Designing a minibinder against a FeoA family protein

The target, a FeoA family protein from Mycobacteriales: FWGLRGGTAIITEVAARYGLTSTTPPARQLWACGDGDTGTVARISDADPEMLRYFTDVGINLDSRLRVLTRREFAGMISVAIDSGEGAETTVDLGSPAARAIWVVA

The starting binder, 84 residues long: SLIVYEVKFDDKNPYLILFIDKDEHTVEIRYSEDGEIRKDEFYADSKDKLIAFIKELLNLLIEYAKENGYFKAYNKLRKILKEL

Modelled complex:
């Protein structure tokens, strides 16, 4: 994207050079979140176009607010509530591959 | 007030969106790279530092667009640079 180095590394390096402070909290995979955790989507894998389309269909995009309802590690599933605006929430069950493709910040 | 710029390097995806707040000295950068769509947010302790940072990123992206023949993106990036 920006020569031999990734865009994230270049953005971070230039930010440090100009004395800017990152205000984005550390992100973690949705799969690593526990029951009751909330987070705002900050990264989504787009390596699988079908999975990305599914995320869009269920309302998972950058800035989506998610709340973990239940993680069933033995089943490889996580249930989340998605804030769809205007006080509405939708619930979706995600398999562990999907939950590993989403990163949230608190 | 919030200023928003969007630059597409192909027809299918935005590859860069800048959300700039000169009053708060913040910029949020949304981009896609290496199989990810992500955002990062930065704060500067002055407007001048914020603008200098954004201009440096734009200059790097202008070179990228020129080297790869993304002429619509190249022209858009240069226009953004002049407006800052």
């Amino acid at each position: 994207f920006w020569g031999l180095r990734g865009g994230t590394a270049i953005i971070t390096e230039v930010a440090a050079r100009y004395g800017l402070t990152s205000t984005t909290p550390p992100a973690r995979q949705l799969w690593a979140c526990g029951d009751g955790d909330t987070g705002t989507v900050a990264r989504i894998s787009d390596a699988d176009p079908e999975m990305l389309r599914y995320f869009t269909d269920v309302g998972i995009n950058l800035d989506s607010r998610l709340r973990v309802l239940t993680r069933r590690e033995f089943a490889g599933m996580i249930s989340v509530a998605i804030d769809s605006g205007e006080g509405a929430e939708t619930t979706v069950d995600l398999g562990s591959p999907a939950a590993r493709a989403i990163w949230v910040v608190a | 007030s919030l200023i928003v710029y969007e630059v597409k390097f192909d027809d299918k995806n935005p590859y860069l969106i800048l959300f700039i707040d000169k009053d708060e000295h913040t910029v949020e950068i949304r981009y896609s790279e290496d199989g990810e769509i992500r955002k990062d947010e930065f704060y500067a302790d002055s407007k001048d530092k914020l603008i200098a940072f954004i201009k440096e990123l734009l200059n790097l992206l202008i070179e990228y667009a020129k080297e790869n023949g993304y002429f619509k993106a190249y022209n858009k990036l240069r226009k953004i640079l002049k407006e800052l």

At the site, the binder's fourth strand forms backbone hydrogen bonds with a target strand at Ala42 and Ile44, then with a target loop at Thr21 and Thr23. Nearby, the binder's first helix lies against a largely hydrophobic surface that includes target Trp2, Ile11, Val14, Ala15, Tyr18 and Leu20. Target Arg17, Arg43 and Asp63 supply salt bridges.

Nothing here has been tested in an assay: the structures and all effects on binding are a model's predictions. Each design is made from the best one so far, called the parent, and compared with it.

1. N13P leaves the modelled interaction about the same. The position is in a binder loop, where neither asparagine nor the more rigid proline makes a lasting contact with the target. The starting design remains the parent.

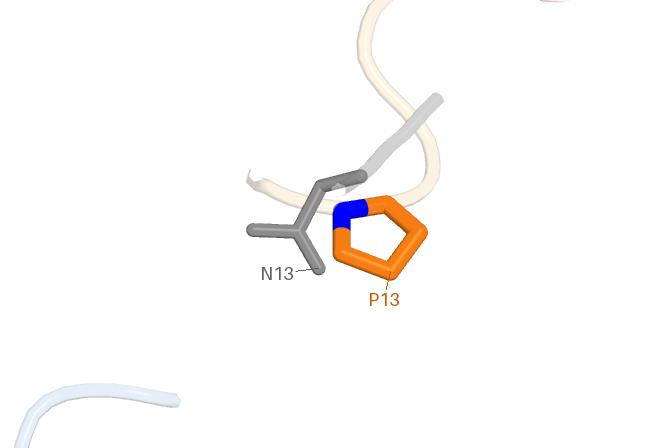
N13P, with no target residue near enough to draw; close-ups show the old side chain in gray, the new one in orange and target residues in blue. These views use one predicted model apiece and draw its polar contacts as dashes; only those that persist from model to model count as bonds in the text.

2. F42Y makes little difference to predicted binding and is not kept. On the binder's fourth strand, both rings rest against target Ile11, Ala15, Leu20 and Ser22. The patch seems to accommodate the added hydroxyl without gaining anything from it.

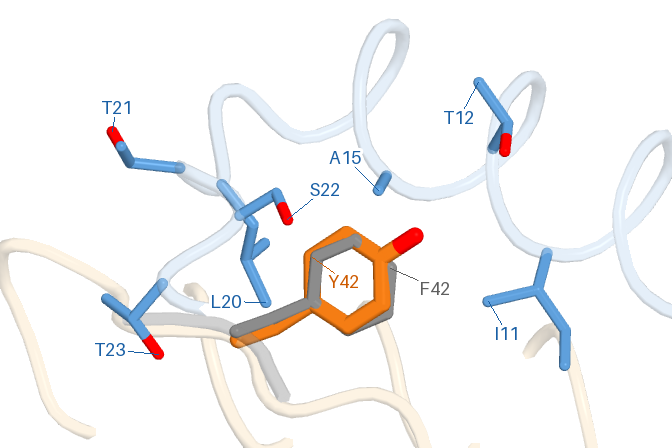
F42Y among target Ile11, Ala15, Leu20 and Ser22.

3. With N13P+R30K+L60I, the modelled interaction gets stronger. Binder Pro13 still has no steady partner. On the third strand, Lys30 keeps the arginine's packing against target Leu62 and its salt bridge to Asp63. In the helix, Ile60 only grazes target Trp2, Ile10 and Val14, as leucine does, while elsewhere binder Lys39 stops packing against target Ala42. These contacts do not explain the gain. N13P alone is neutral, which points toward the other substitutions without separating them. All three carry forward into the new parent.

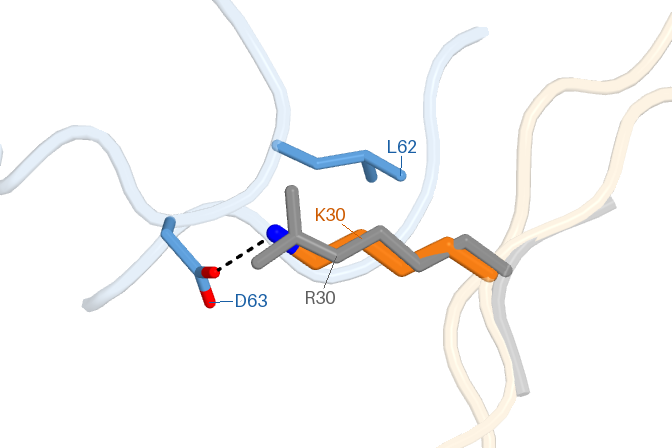
R30K beside target Leu62 and Asp63.

4. E33A strengthens the modelled interaction. Glu33, on the binder's third strand, lies against target Gly6 and Gly7 and hydrogen bonds to the Gly7 backbone. Alanine keeps only the packing against Gly7, but neighboring binder Asp34 now meets target Gly6 and bonds to the backbone of Gly7 and Thr8. Trimming the glutamate probably makes room for a better placed carboxylate. Binder Ile29 loses its packing against target Ile11, apparently an affordable cost. This design becomes the parent.

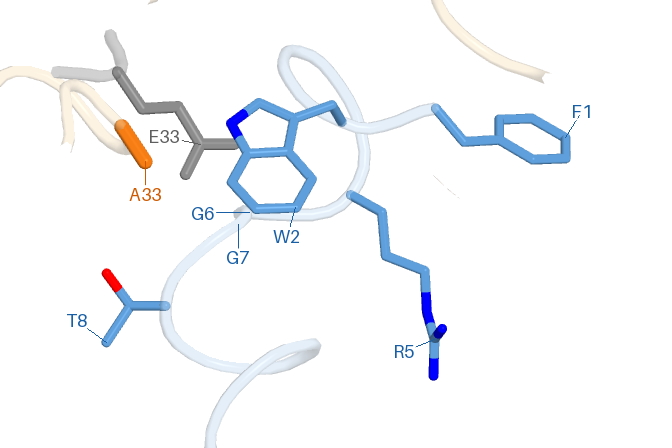
E33A near target Gly6, Gly7 and Thr8.

5. After Y43I, the modelled interaction is essentially unchanged. This fourth-strand position bonds to target Thr21 through its backbone, which either residue can do. Isoleucine adds contact with target Thr23, and binder Tyr64 reaches target Leu4, but the extra packing brings no clear benefit. The parent keeps tyrosine.

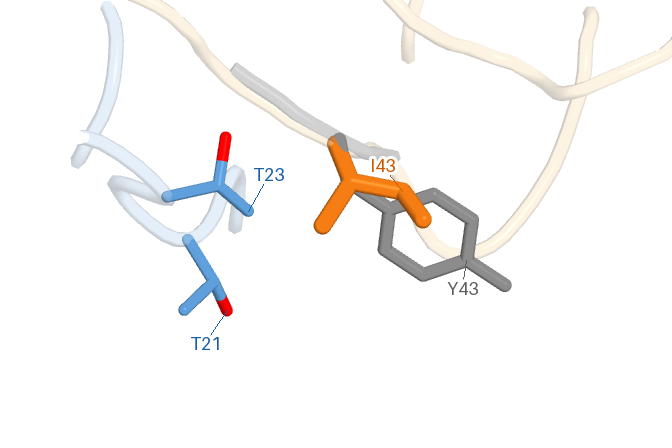
Y43I alongside target Thr21 and Thr23.

6. E41P weakens the modelled interaction and is dropped. The backbone of Glu41, on the binder's fourth strand, hydrogen bonds to target Thr23 and Thr24, whereas proline's bonds only to Ser22. The salt bridge from binder Lys30 to target Asp63 also disappears, and binder Ile37 trades packing against target Leu52 for Ile44. Proline has no amide hydrogen and restricts backbone shape, so it likely disturbs how the strand meets the target loop.

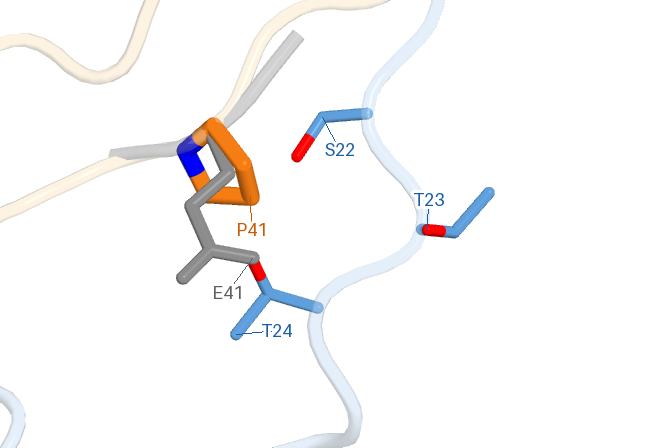
E41P next to target Ser22, Thr23 and Thr24.

7. With F53L, the modelled interaction gets much weaker. Phe53 extends from the binder's helix onto target Val14, Ala15, Tyr18 and Leu20. Leucine retains the aliphatic partners but loses Tyr18. Being hydrophobic is apparently not enough here: the broad ring probably fills the space better and offers the tyrosine an aromatic partner. Phenylalanine stays.

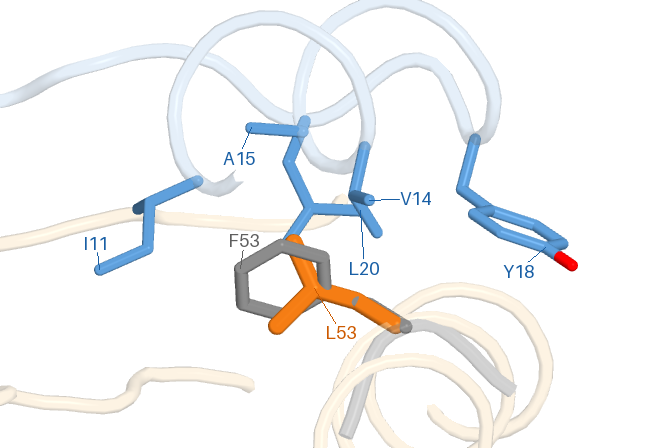
F53L among target Val14, Ala15, Tyr18 and Leu20.

8. E36K+E41I+I60L gives a weaker modelled interaction, and the parent stands. On the binder's fourth strand, Lys36 replaces a salt bridge to target Arg43 with packing against Arg43 and Trp103. Binder Ile41 keeps backbone bonds to target Thr23 and Thr24 but no longer rests against Thr23. Binder Ile60, which in the current parent sits against target Ile10, becomes a leucine that only brushes it. Any of these losses could contribute.

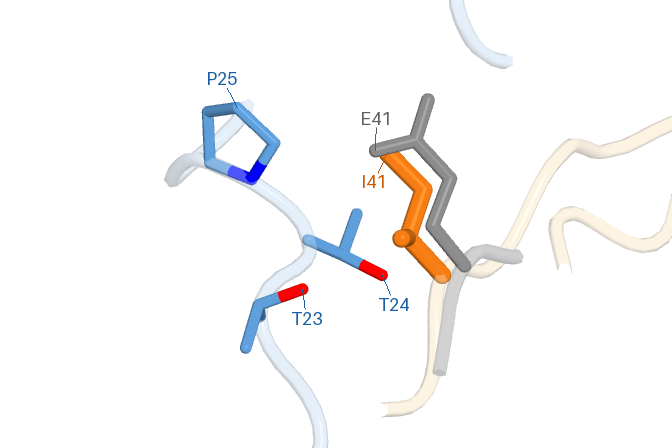
E41I beside target Thr23, Thr24 and Pro25.

9. E36Y+Y43H+L50W makes the modelled interaction weaker and is set aside. Binder Tyr36 spreads over target Arg43, Ile44 and Ser45 at the expense of the salt bridge. Binder His43 preserves the backbone bond to target Thr21, and Trp50 in the helix, for all its bulk, only skims target Leu20 as leucine does. Binder Phe42 gains contact with target Thr21, while binder Arg38 leaves target Thr8. The decline cannot be assigned to one substitution.

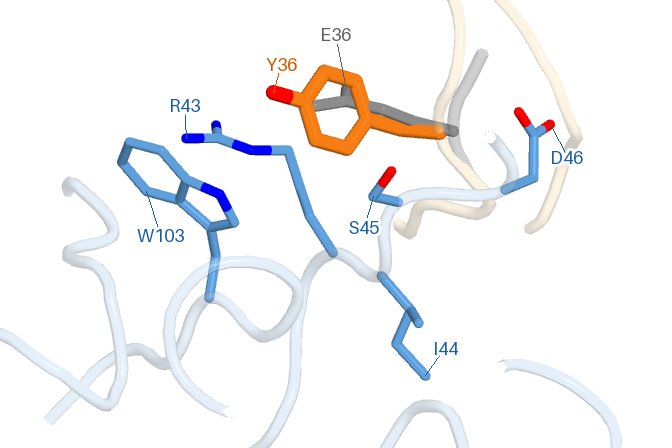
E36Y with target Arg43, Ile44, Ser45 and Trp103.

10. For S32Q+E41P+Y43I, the modelled interaction comes out weaker. On the binder's third strand, Gln32 keeps serine's hydrogen bond to target Asp46 and adds packing there, and binder Ile43 again touches target Thr23. This time binder Pro41 holds a backbone bond to Thr23 as well as Ser22, but the bond to target Thr24 is again missing. Proline is the likeliest cause, since it is unfavorable alone and Y43I is neutral. None of the substitutions is kept.

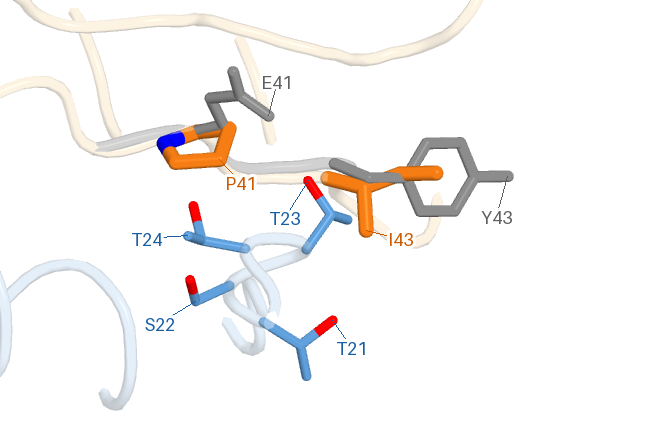
E41P and Y43I along target Thr21, Ser22, Thr23 and Thr24.

11. E36A has no appreciable effect on the modelled interaction, so the parent is retained. Alanine gives up the salt bridge to target Arg43 but still touches that residue, and its backbone bonds to target Asp46. The bridge therefore looks dispensable, and its loss alone is a poor explanation for designs 8 and 9.

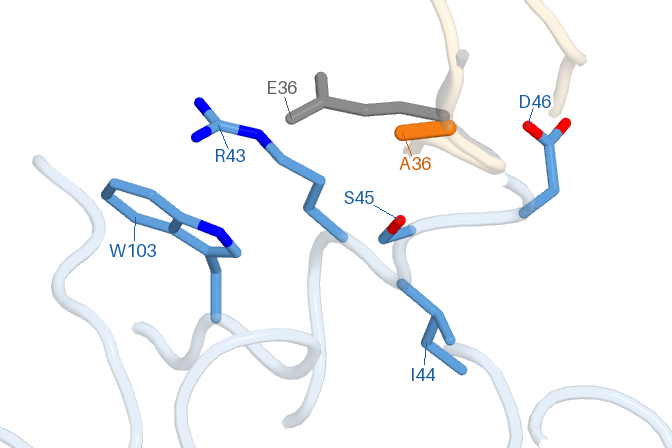
E36A near target Arg43, Ser45 and Asp46.

12. With S32L+E36L+F42I, the modelled interaction becomes far weaker, and the design is discarded. Binder Leu32 touches target Asp46 but cannot supply serine's hydrogen bond. Binder Leu36 exchanges the salt bridge for contact with target Ser45 and Trp103. Binder Ile42 keeps target Leu20 and Ser22 yet no longer reaches Ile11 and Ala15. New contacts elsewhere, including binder Leu57 with target Phe1, do not compensate. Losing the ring at position 42 is a plausible cause, given that tyrosine is tolerated, though it is not tested alone.

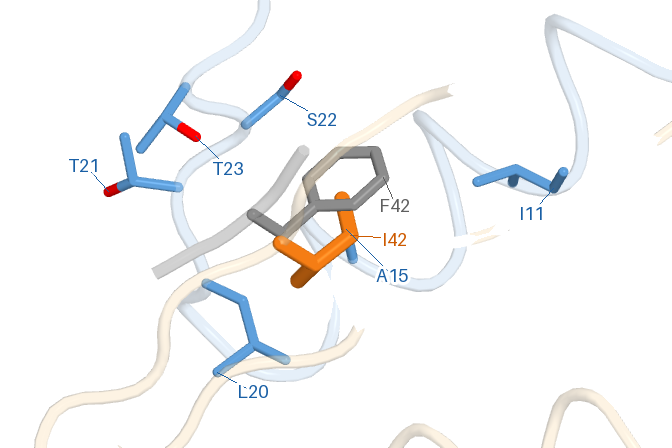
F42I among target Ile11, Ala15, Leu20 and Ser22.

13. E36D+K39Q+L57V weakens the modelled interaction and is not carried forward. Binder Asp36 maintains the salt bridge to target Arg43. Further along the strand, Gln39 keeps its backbone bond to target Ala42 but loses lysine's packing and salt bridge with Asp63. In the helix, Leu57 covers target Ile11 and Val14, whereas the shorter valine scarcely reaches Val14. The lost charge pair, the thinner packing or both may be responsible, despite new contacts from binder Tyr64 to target Trp2 and Leu4.

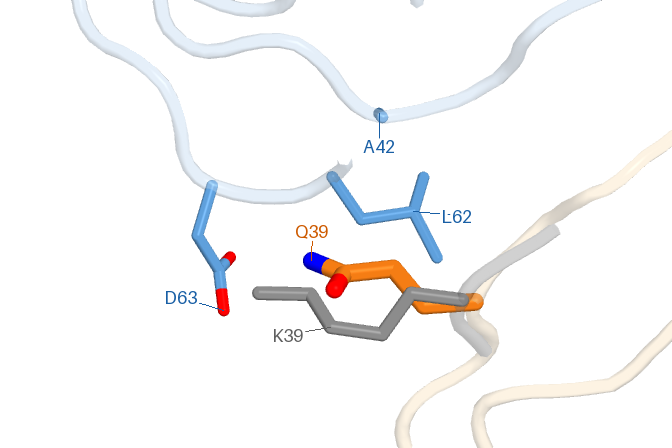
K39Q beside target Ala42, Leu62 and Asp63.

14. D34M+E36R+L61A leaves the modelled interaction much weaker. In the binder's loop, methionine loses all of Asp34's contacts with target Gly6, Gly7 and Thr8, and binder Ala33 comes away from Gly7 too. Binder Arg36 touches target Trp103 and makes a backbone bond to Asp46, but has no salt bridge to Arg43. In the helix, Ala61 loses leucine's contact with target Trp2. The binder seems to release much of the target's N-terminal segment, although each substitution's share is unknown. The parent stays.

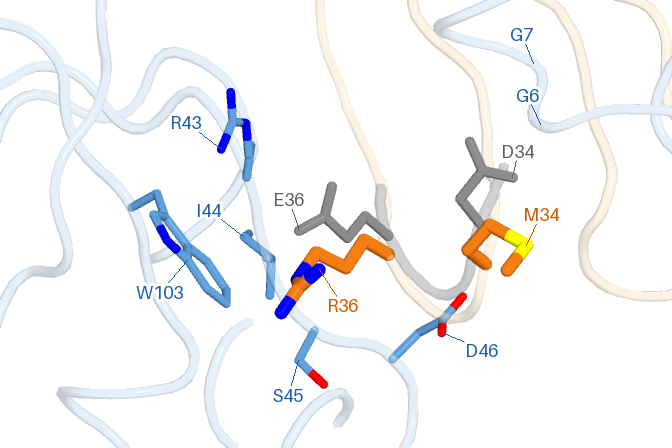
E36R and D34M with target Gly6, Gly7, Arg43, Asp46 and Trp103.

15. With I29L, the modelled interaction holds level. Either isomer on the binder's third strand makes only glancing contact with target Ile11, so the change in branching probably has little to act on. Isoleucine is retained.

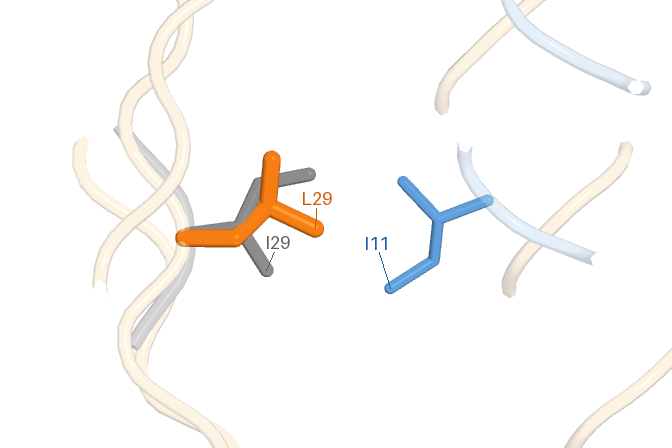
I29L near target Ile11.

16. P13I barely moves predicted binding and is not adopted. Like asparagine and proline before it, isoleucine in this binder loop finds no stable partner on the target, suggesting that the position matters little to the interface.

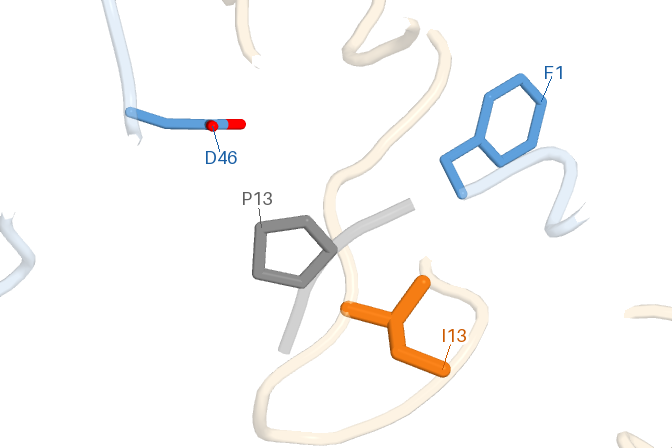
P13I with target Phe1 and Asp46.

17. E56D yields a modelled interaction about as strong as the parent's. The shorter acid on the binder's helix still lies against target Val14 and Tyr18 and pairs with Arg17. It adds a hydrogen bond to Tyr18, while binder Leu57 loses contact with target Val14, and these changes may offset each other. Glutamate stays.

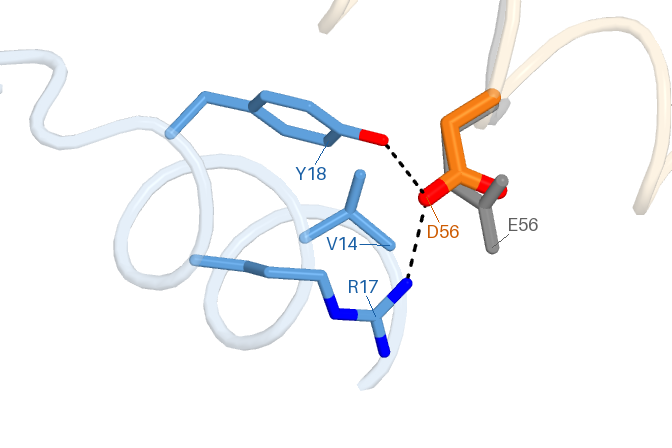
E56D beside target Val14, Arg17 and Tyr18.

The best design overall is design 4, which carries N13P+R30K+E33A+L60I. Its interface is predicted with confidence, and its modelled interaction is much stronger than that of the starting binder.

Its sequence: SLIVYEVKFDDKPPYLILFIDKDEHTVEIKYSADGEIRKDEFYADSKDKLIAFIKELLNILIEYAKENGYFKAYNKLRKILKEL

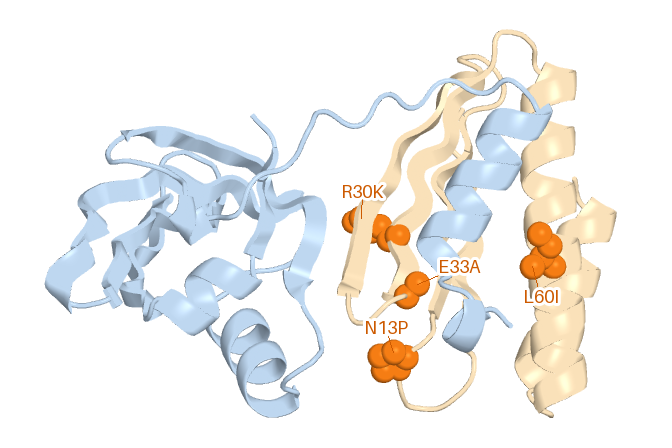
The final complex, with the target in pale blue, the binder in pale orange and the side chains that differ from the start as orange spheres.

Against this target, the predictions favor large hydrophobic side chains over the patch formed by Ile11, Val14, Ala15, Tyr18 and Leu20. The clearest case is binder Phe53, where leucine is a poor replacement. Binder position 42 accepts phenylalanine or tyrosine. Keeping a ring there, along with Leu57, Ile60 and Leu61 in the helix, looks preferable, though that evidence comes from combined substitutions.

On the polar side, the predictions favor a small residue at binder position 33 next to Asp34, which can then bond to the target backbone at Gly7 and Thr8. The fourth strand should keep its backbone pairing through binder positions 37, 39, 41 and 43. The best design also has Lys30 and Lys39 facing target Asp63, Ser32 bonding to target Asp46, and an acid at position 56, where either length serves, facing target Arg17.

Binder positions 13, 29, 36 and 43 tolerate the single substitutions tried, without predicted gain. The changes to avoid are proline at 41 and loss of the ring at 53, and probably also shrinking the helix's leucines or replacing Asp34 with a hydrophobic residue.